# Side-chain changes in a minibinder against a Hoeflea amino acid transporter

This site posed a problem of mixed chemistry. Its helices and loops placed alanine, leucine, valine and proline beside charged arginine, aspartate and lysine, so a binder had to cover nonpolar surface while accommodating the polar groups around it. The target was an amino acid transporter from Hoeflea, possibly a single domain of it, and the binder was a 63-residue miniprotein.

Target sequence: MPGQRLAETLHAIANAAPAASGNWWIIGSGALVLSGIDIGEPHDIDLFTDRASALVFLDYWKQPVPPPQPDPHFRSDPFARICIEGLLPIDLLADLHLHENGHWNPVRLESRIAVDWAGATVFVPSLEEQHTLFLRFGRKKDRERAALIGDRLSHRQA

Starting binder sequence: MPEIRIKYKMSAAAHRALTRKELIAVLLRFVRRQGFDPEQGPPVTVEVHLDNGETPEYILEKQ

The predicted pose of the binder on its target:
């Protein structure tokens, strides 16, 4: 059934989350879907948190801490792609930094919106912060996602 | 004199990977979810049961 893997993935995250010490968010295309913007089913779930919480998530799921993998555009420590049967892949993004105009800048989120999806409570940034974050990532697909958010936000204006 | 002791399980690998500050934050969150607040109530001793058989203990108390 469409959406069953999404629901099961969000339940897996929500079930692991009580052990985490810090805040966490779903970001990226998953957050967009959770915010009611129809882009179809996401292909993976981006889970953003701090380093300690990420290590707790990995330990809860019996996953190793992967070695650093350099990327010219983003940096997470740790970064892990978690593939569990029946779930969407989870991209765990701890202490995320983006390379912007010659600098490594941290991702900071000021908003945290609770979303109940099929009985799981998860958290996403506000649409305004999601919009900014997609523009900061800046790939073609990210700019397309930002445009969808921009359309939604201008519909709310008088 | 109430003494509160709580068990927490983690792998030895995770225990090594966390800094002391990070580990204390994890344990504080855990005990608060169990209904205790060491910063406003009695101290809480957390027995951390590792998969290598070791059980280090951490006392959480008001700073």
């Amino acid at each position: 059934m469409p959406g069953q893997r999404l629901a099961e993935t969000l339940h897996a995250i929500a079930n692991a989350a009580p052990a985490a010490s810090g805040n966490w968010w779903i970001i990226g295309s998953g957050a967009l879907v959770l915010s009611g913007i129809d882009i179809g089913e996401p292909h993976d779930i981006d889970l953003f948190t701090d380093r300690a919480s990420a290590l707790v998530f990995l330990d809860y799921w019996k996953q190793p801490v992967p070695p650093p993998q350099p990327d010219p555009h983003f940096r997470s420590d740790p970064f892990a792609r978690i593939c569990i049967e029946g779930l969407l892949p989870i991209d765990l993004l701890a202490d995320l930094h983006l390379h912007e105009n010659g600098h490594w800048n941290p991702v900071r989120l000021e908003s945290r919106i609770a979303v109940d999806w099929a009985g799981a409570t998860v958290f996403v940034p506000s649409l305004e912060e999601q919009h900014t974050l997609f523009l900061r990532f800046g790939r073609k697909k990210d700019r397309e996602r930002a445009a969808l958010i921009g359309d939604r936000l201008s519909h709310r204006q008088a | 004199m109430p003494e509160i002791r709580i068990k927490y399980k983690m792998s030895a690998a995770a225990h090594r990977a966390l800094t002391r500050k990070e580990l204390i934050a994890v344990l504080l969150r855990f005990v608060r979810r169990q209904g205790f607040d060491p910063e406003q109530g009695p101290p809480v001793t957390v027995e951390v049961h590792l998969d290598n058989g070791e059980t280090p203990e951490y006392i959480l108390e008001k700073q």

Nothing here was measured: the structures were computed, and every verdict on binding came from a prediction of the interface.

At the start, the binder's Ser11, Ala14, Ala17, Leu18, Glu22 and Val26 faced helical target residues from Arg51 to Asp59. Its Arg29 and Arg33 reached a second patch, from Pro18 to Ser21 of the target. Each variant was built on, and compared with, the template, meaning the best design up to that point. All changes were in the binder.

## V26A

The V26A variant came out far behind in the prediction. Val26, on the binder's second helix, had rested against the target's Val56, and with alanine there the model found no reliable pose. Removing two methyl groups probably left this nonpolar contact underfilled. The starting design remained the template.

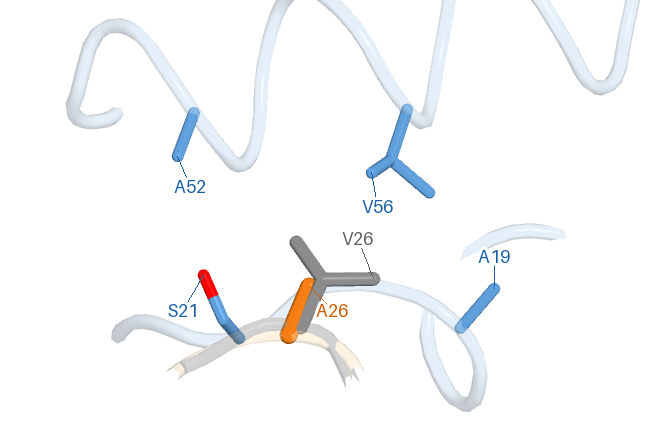
V26A overlaid on the template's pose near target Ala19, Ser21, Ala52 and Val56, with the old side chain gray, the new one orange and target residues blue. Here and below, any dashes link polar atoms that lie close in one sampled model; some don't hold up in repeat predictions, and the text doesn't count them.

## R29F+V31A

Together, R29F and V31A made the design more likely to bind, by the model. Both positions were on the second helix. Arg29 had touched the target's Ala20 and Ser21 and hydrogen-bonded to the Ala20 backbone. Phe29 gave up that bond but lay across Ala19, Ala20 and Ser21, a run of small residues that a flat ring could plausibly cover. Position 31 had no consistent target contact before or after.

This variant could not show which change deserved the credit. Both were carried into the new template.

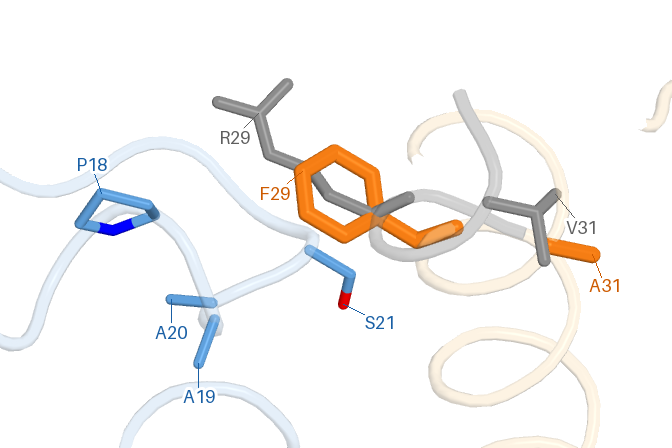
R29F+V31A, shown with target Pro18, Ala19, Ala20 and Ser21.

## A14G+V26T

Combining A14G with V26T was expected to hurt badly. Ala14, on the binder's first helix, had touched the target's Asp59, and Val26 had touched Val56, but the variant could not be placed with confidence. Glycine removed a methyl group and tends to loosen helices, while threonine put a hydroxyl into a nonpolar contact. Either could have been responsible, and neither was kept.

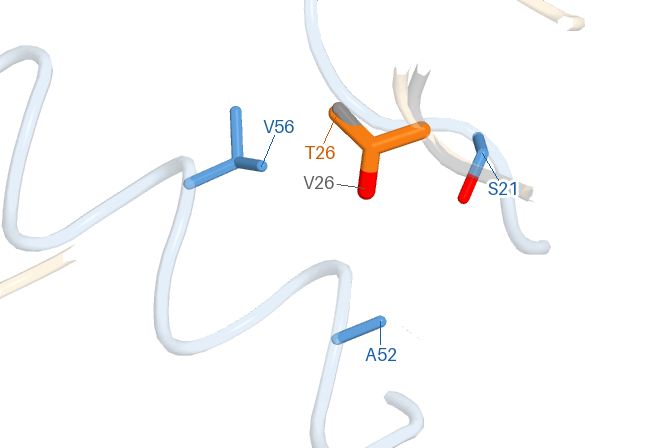
V26T overlaid on the template's pose, with target Ser21, Ala52 and Val56.

## L18V

With L18V, the modelled interaction got much weaker. Leu18, in the loop between the binder's helices, had lain against the target's Ala52 and Leu55. The valine version had no dependable pose. Valine is also hydrophobic, but it is shorter and branches closer to the backbone, so it may have been unable to reach across both residues. Leucine stayed.

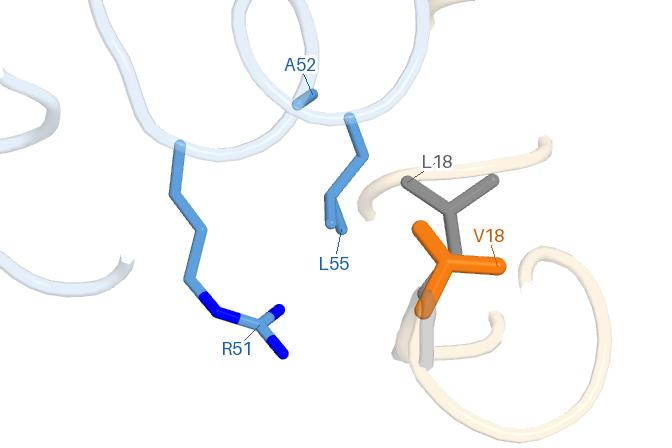
L18V overlaid on the template's pose, with target Arg51, Ala52 and Leu55.

## S11T

The S11T variant came out about level in the prediction. Ser11, in a binder loop, had hydrogen-bonded to the target's Asp59 through both backbone and side chain. Threonine preserved the hydroxyl and the same bonding. A contact also appeared between the binder's Ala17 and the target's Val65, without evident benefit, and the template was unchanged.

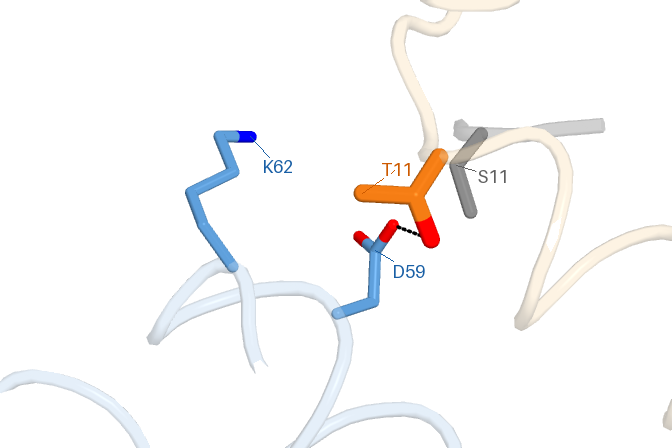
S11T beside target Asp59 and Lys62.

## V26R+H49V

The pairing of V26R and H49V was far less likely to bind, by the model. Val26 had sat against the target's Val56, whereas His49, on the binder's second strand, had made no lasting target contact. No trustworthy pose emerged. A long, charged arginine at a nonpolar contact was the more obvious suspect, though an effect of H49V on the fold could not be excluded. Both changes were dropped.

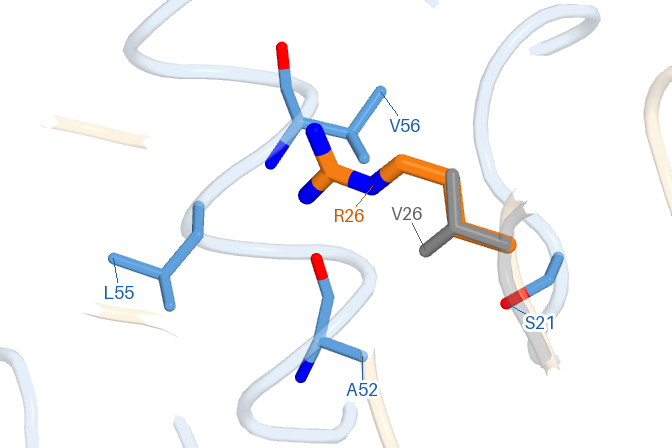
V26R overlaid on the template's pose, with target Ser21, Ala52, Leu55 and Val56.

## A14S

A14S was expected to give a much weaker binder. Ala14 had been in contact with the target's Asp59, and the serine variant did not settle into a convincing complex. A hydroxyl might look like a useful partner for aspartate, but the result suggested that this position preferred a nonpolar group. Serine's lower helix propensity may also have contributed. The template kept alanine.

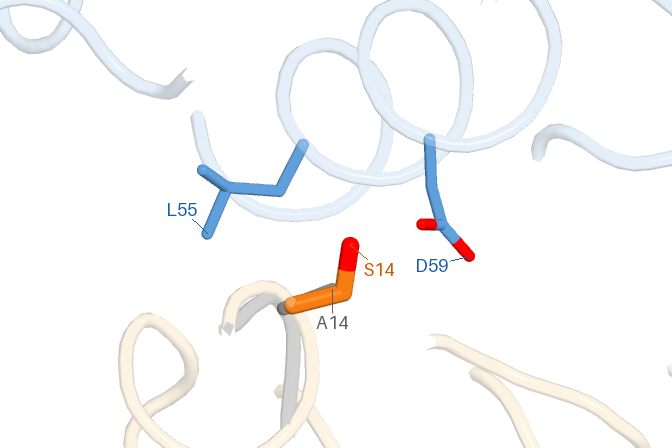
A14S overlaid on the template's pose, with target Leu55 and Asp59.

## V26L+F29R

Making V26L and F29R at once left the design far behind in the prediction. Position 26 lost its contact with the target's Val56, and the leucine instead touched Ala52 and made a backbone hydrogen bond to Ser21. Where Phe29 had covered target Ala19 to Ser21, Arg29 touched Ser21 and Gly22, bonded to the Ser21 backbone and formed a salt bridge with Asp50. Elsewhere, the binder's Tyr8 bonded to the target's Ala19 backbone, while the binder's Ala17 lost contact with Leu55.

The pattern suggested a shifted binder whose new polar bonds did not make up for lost nonpolar packing. The pair was not kept.

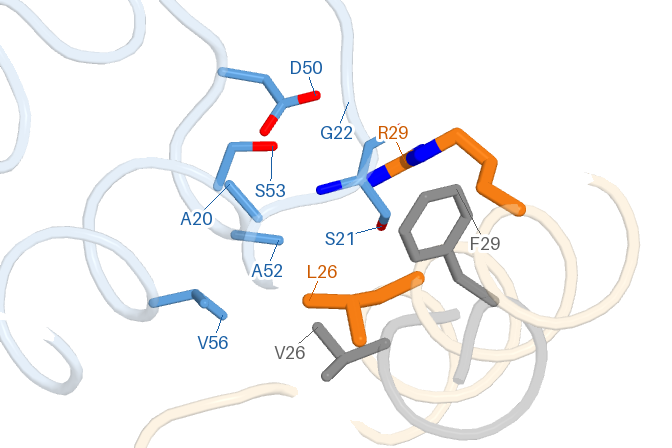
V26L+F29R, shown with target Ala20, Ser21, Gly22, Asp50, Ala52, Ser53 and Val56.

## S11R

With S11R, the modelled interaction got much stronger. Arg11 lost serine's side-chain hydrogen bond to the target's Asp59 but retained the backbone one. It also lay along Asp59 and Lys62 and hydrogen-bonded to the Lys62 backbone. Arginine's length probably let it reach a target loop beyond the range of serine or threonine, and its positive charge suited the nearby aspartate.

The contact between binder Ala17 and target Val65 appeared again, but having brought no gain with S11T, it was an unlikely explanation. This variant became the template.

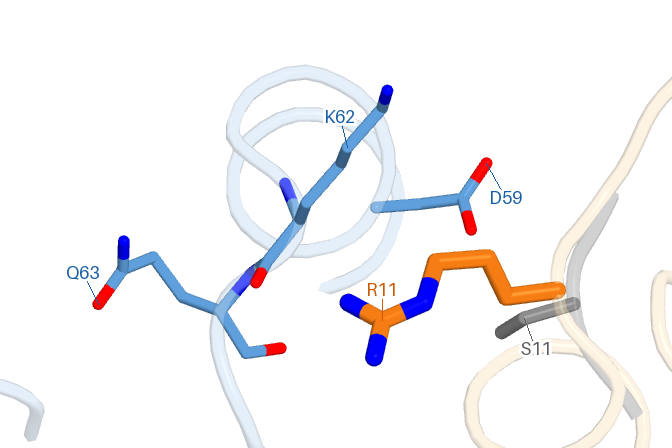
S11R beside target Asp59, Lys62 and Gln63.

## A31V

Restoring valine through A31V was expected to hurt a great deal. Neither residue at this second-helix position touched the target consistently. The binder's Glu22 lost its packing against the target's Arg51, but the contacts did little to explain so large a drop. Alanine may have suited the helix or its internal packing better. It was retained, and the result hinted that V31A had contributed to the earlier gain with R29F.

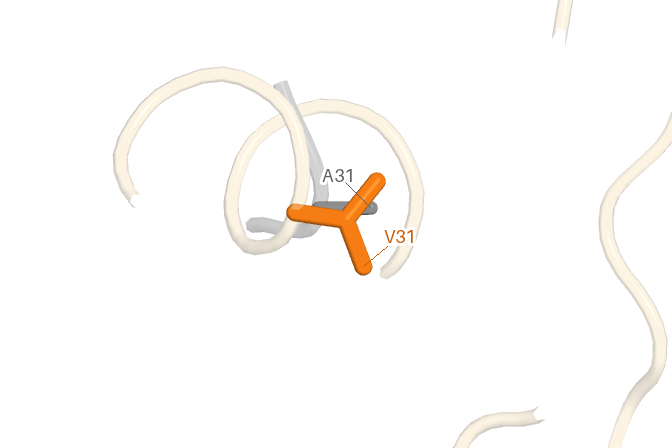
A31V, with no target residue near enough to be drawn.

## A14V

The A14V variant came out ahead in the prediction. Ala14 had touched only the target's Asp59, whereas Val14 also reached Leu55. The binder's Arg11 gained a hydrogen bond to the target's Leu58 backbone, and Ala17 lost its contact with Val65. Valine probably supplied extra hydrophobic surface against Leu55, consistent with the poor showing of serine here. The change joined the template.

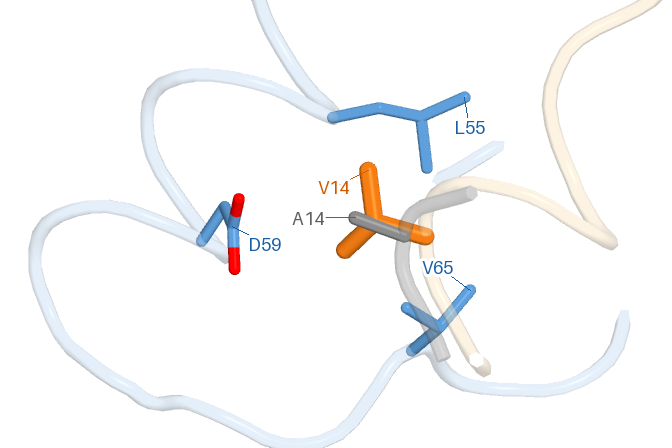
A14V among target Leu55, Asp59 and Val65.

## A17E

A17E made the design much less likely to bind, by the model. Ala17, on the first helix, had nestled against the target's Leu55 while its backbone hydrogen-bonded to Arg51. With glutamate, no reliable arrangement was found. Although a negative charge near Arg51 might seem attractive, the larger side chain probably lacked room where the binder's backbone came so close. Alanine stayed.

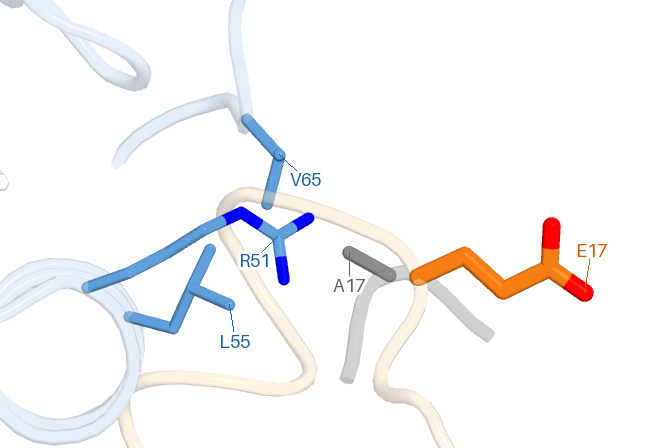
A17E overlaid on the template's pose, with target Arg51, Leu55 and Val65.

## E22K+F29L

The E22K+F29L variant was expected to be a far weaker binder. Glu22, on the second helix, had touched the target's Arg51 and Ala52 and formed a salt bridge with Arg51, while Phe29 had covered Ala19 to Ser21. The model could not dock the variant convincingly. Lysine would put like charges together, a plausible cause, but leucine also removed the ring, and the two effects were not separated. Neither change was kept.

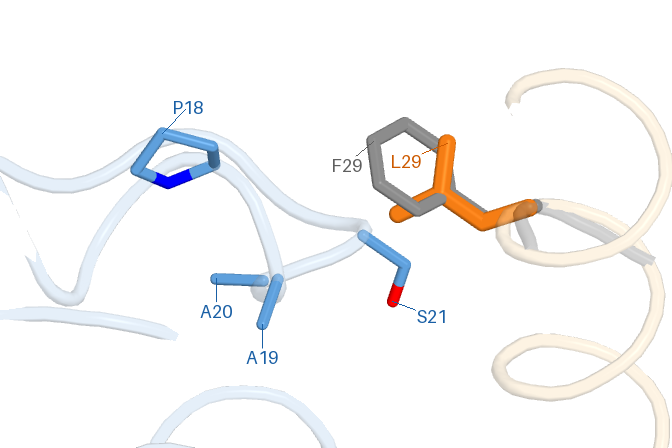
F29L overlaid on the template's pose, with target Pro18, Ala19, Ala20 and Ser21.

## V26I

V26I left the modelled interaction essentially unchanged. Ile26 held on to valine's contact with the target's Val56 and added Ala52, while the binder's Leu18 lost its own contact with Ala52. Isoleucine shares valine's branching next to the backbone, which may have preserved the fit, and its extra carbon seemed merely to take over a neighbor's contact. The template kept valine.

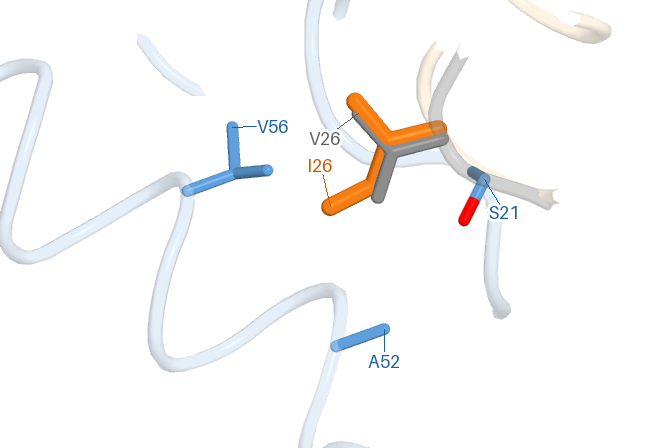
V26I among target Ser21, Ala52 and Val56.

## F29R

On its own, F29R was expected neither to help nor to hurt appreciably. Arg29 gave up phenylalanine's contact with the target's Ala19, still touched Ala20 and Ser21, and hydrogen-bonded to the backbones of Pro18 and Ala20. Those bonds apparently balanced the loss of the ring, and Phe29 stayed in the template.

In hindsight, this pointed toward V26L as the main problem in V26L+F29R, and toward V31A as the useful part of R29F+V31A. Both inferences were tentative because the template had since changed.

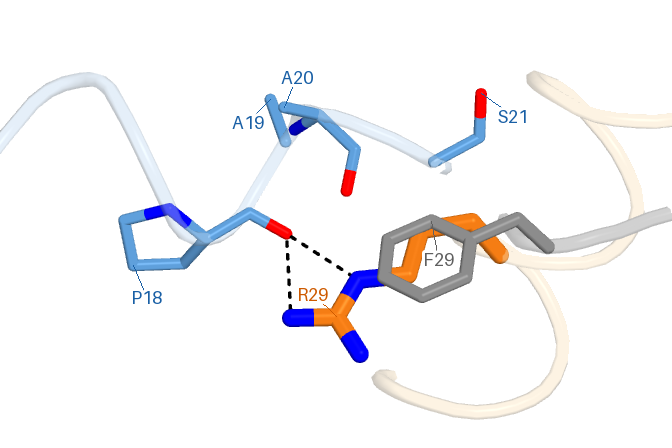
F29R beside target Pro18, Ala19, Ala20 and Ser21.

## A17V

With A17V, the design fell far behind in the prediction. Ala17 had contacted the target's Leu55 and bonded to Arg51 through its backbone, and the valine variant yielded no credible pose. Since both a charged and a hydrophobic replacement fared badly, limited space was the simplest explanation. Alanine was retained.

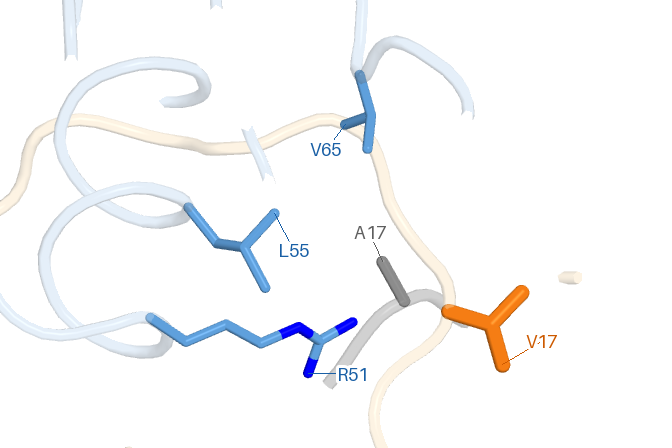
A17V overlaid on the template's pose, with target Arg51, Leu55 and Val65.

## V14Q

V14Q was expected to weaken binding sharply. Val14 had rested on the target's Leu55 and Asp59, and with glutamine the pose became unreliable. Like serine, glutamine introduced a polar group where a compact hydrocarbon seemed to fit best, and its length may have added crowding. The change was not kept.

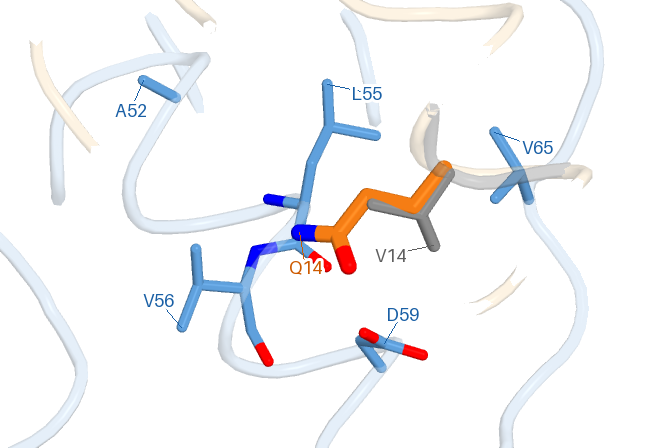
V14Q overlaid on the template's pose, with target Ala52, Leu55, Val56, Asp59 and Val65.

## What the predictions favored at this site

The best design overall was S11R+A14V+R29F+V31A, which had a confidently modelled interface and came out far ahead of the starting design in the prediction.

Final binder sequence: MPEIRIKYKMRAAVHRALTRKELIAVLLFFARRQGFDPEQGPPVTVEVHLDNGETPEYILEKQ

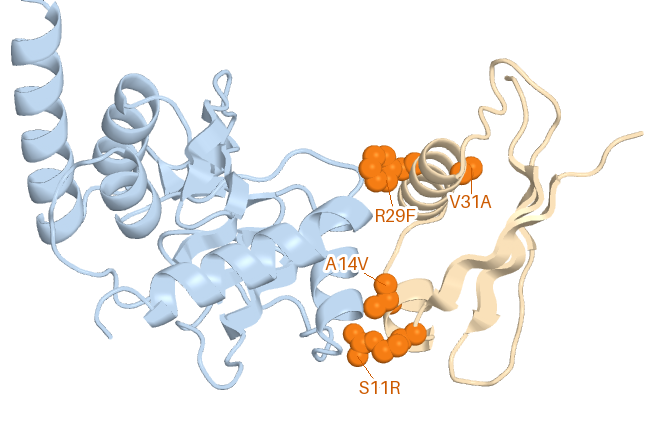
The whole final complex, with the target pale blue, the binder pale orange and side chains that differ from the start as orange spheres.

The predictions favored closely fitted nonpolar side chains against the target's Ala52, Leu55 and Val56. In the binder, that meant valine at 14, a small alanine at 17, leucine at 18, and valine or isoleucine at 26.

Around that patch, they favored complementary charges. In the final model, the binder's Arg11 formed a salt bridge with the target's Asp59, lay against Lys62 and bonded to the backbones of Leu58 and Gln63, while its Glu22 paired with the target's Arg51. The target's Pro18 to Ser21 stretch accepted either phenylalanine or arginine at binder position 29, with the binder's Arg33 against Pro18. Away from the interface, alanine was preferred to valine at binder position 31.

The changes to avoid, by the model, were polar side chains at 14, added bulk at 17, and shorter side chains at 18 or 26. Glycine at 14, lysine at 22, and threonine, arginine or leucine at 26 were also suspect, although each was tested only alongside another change.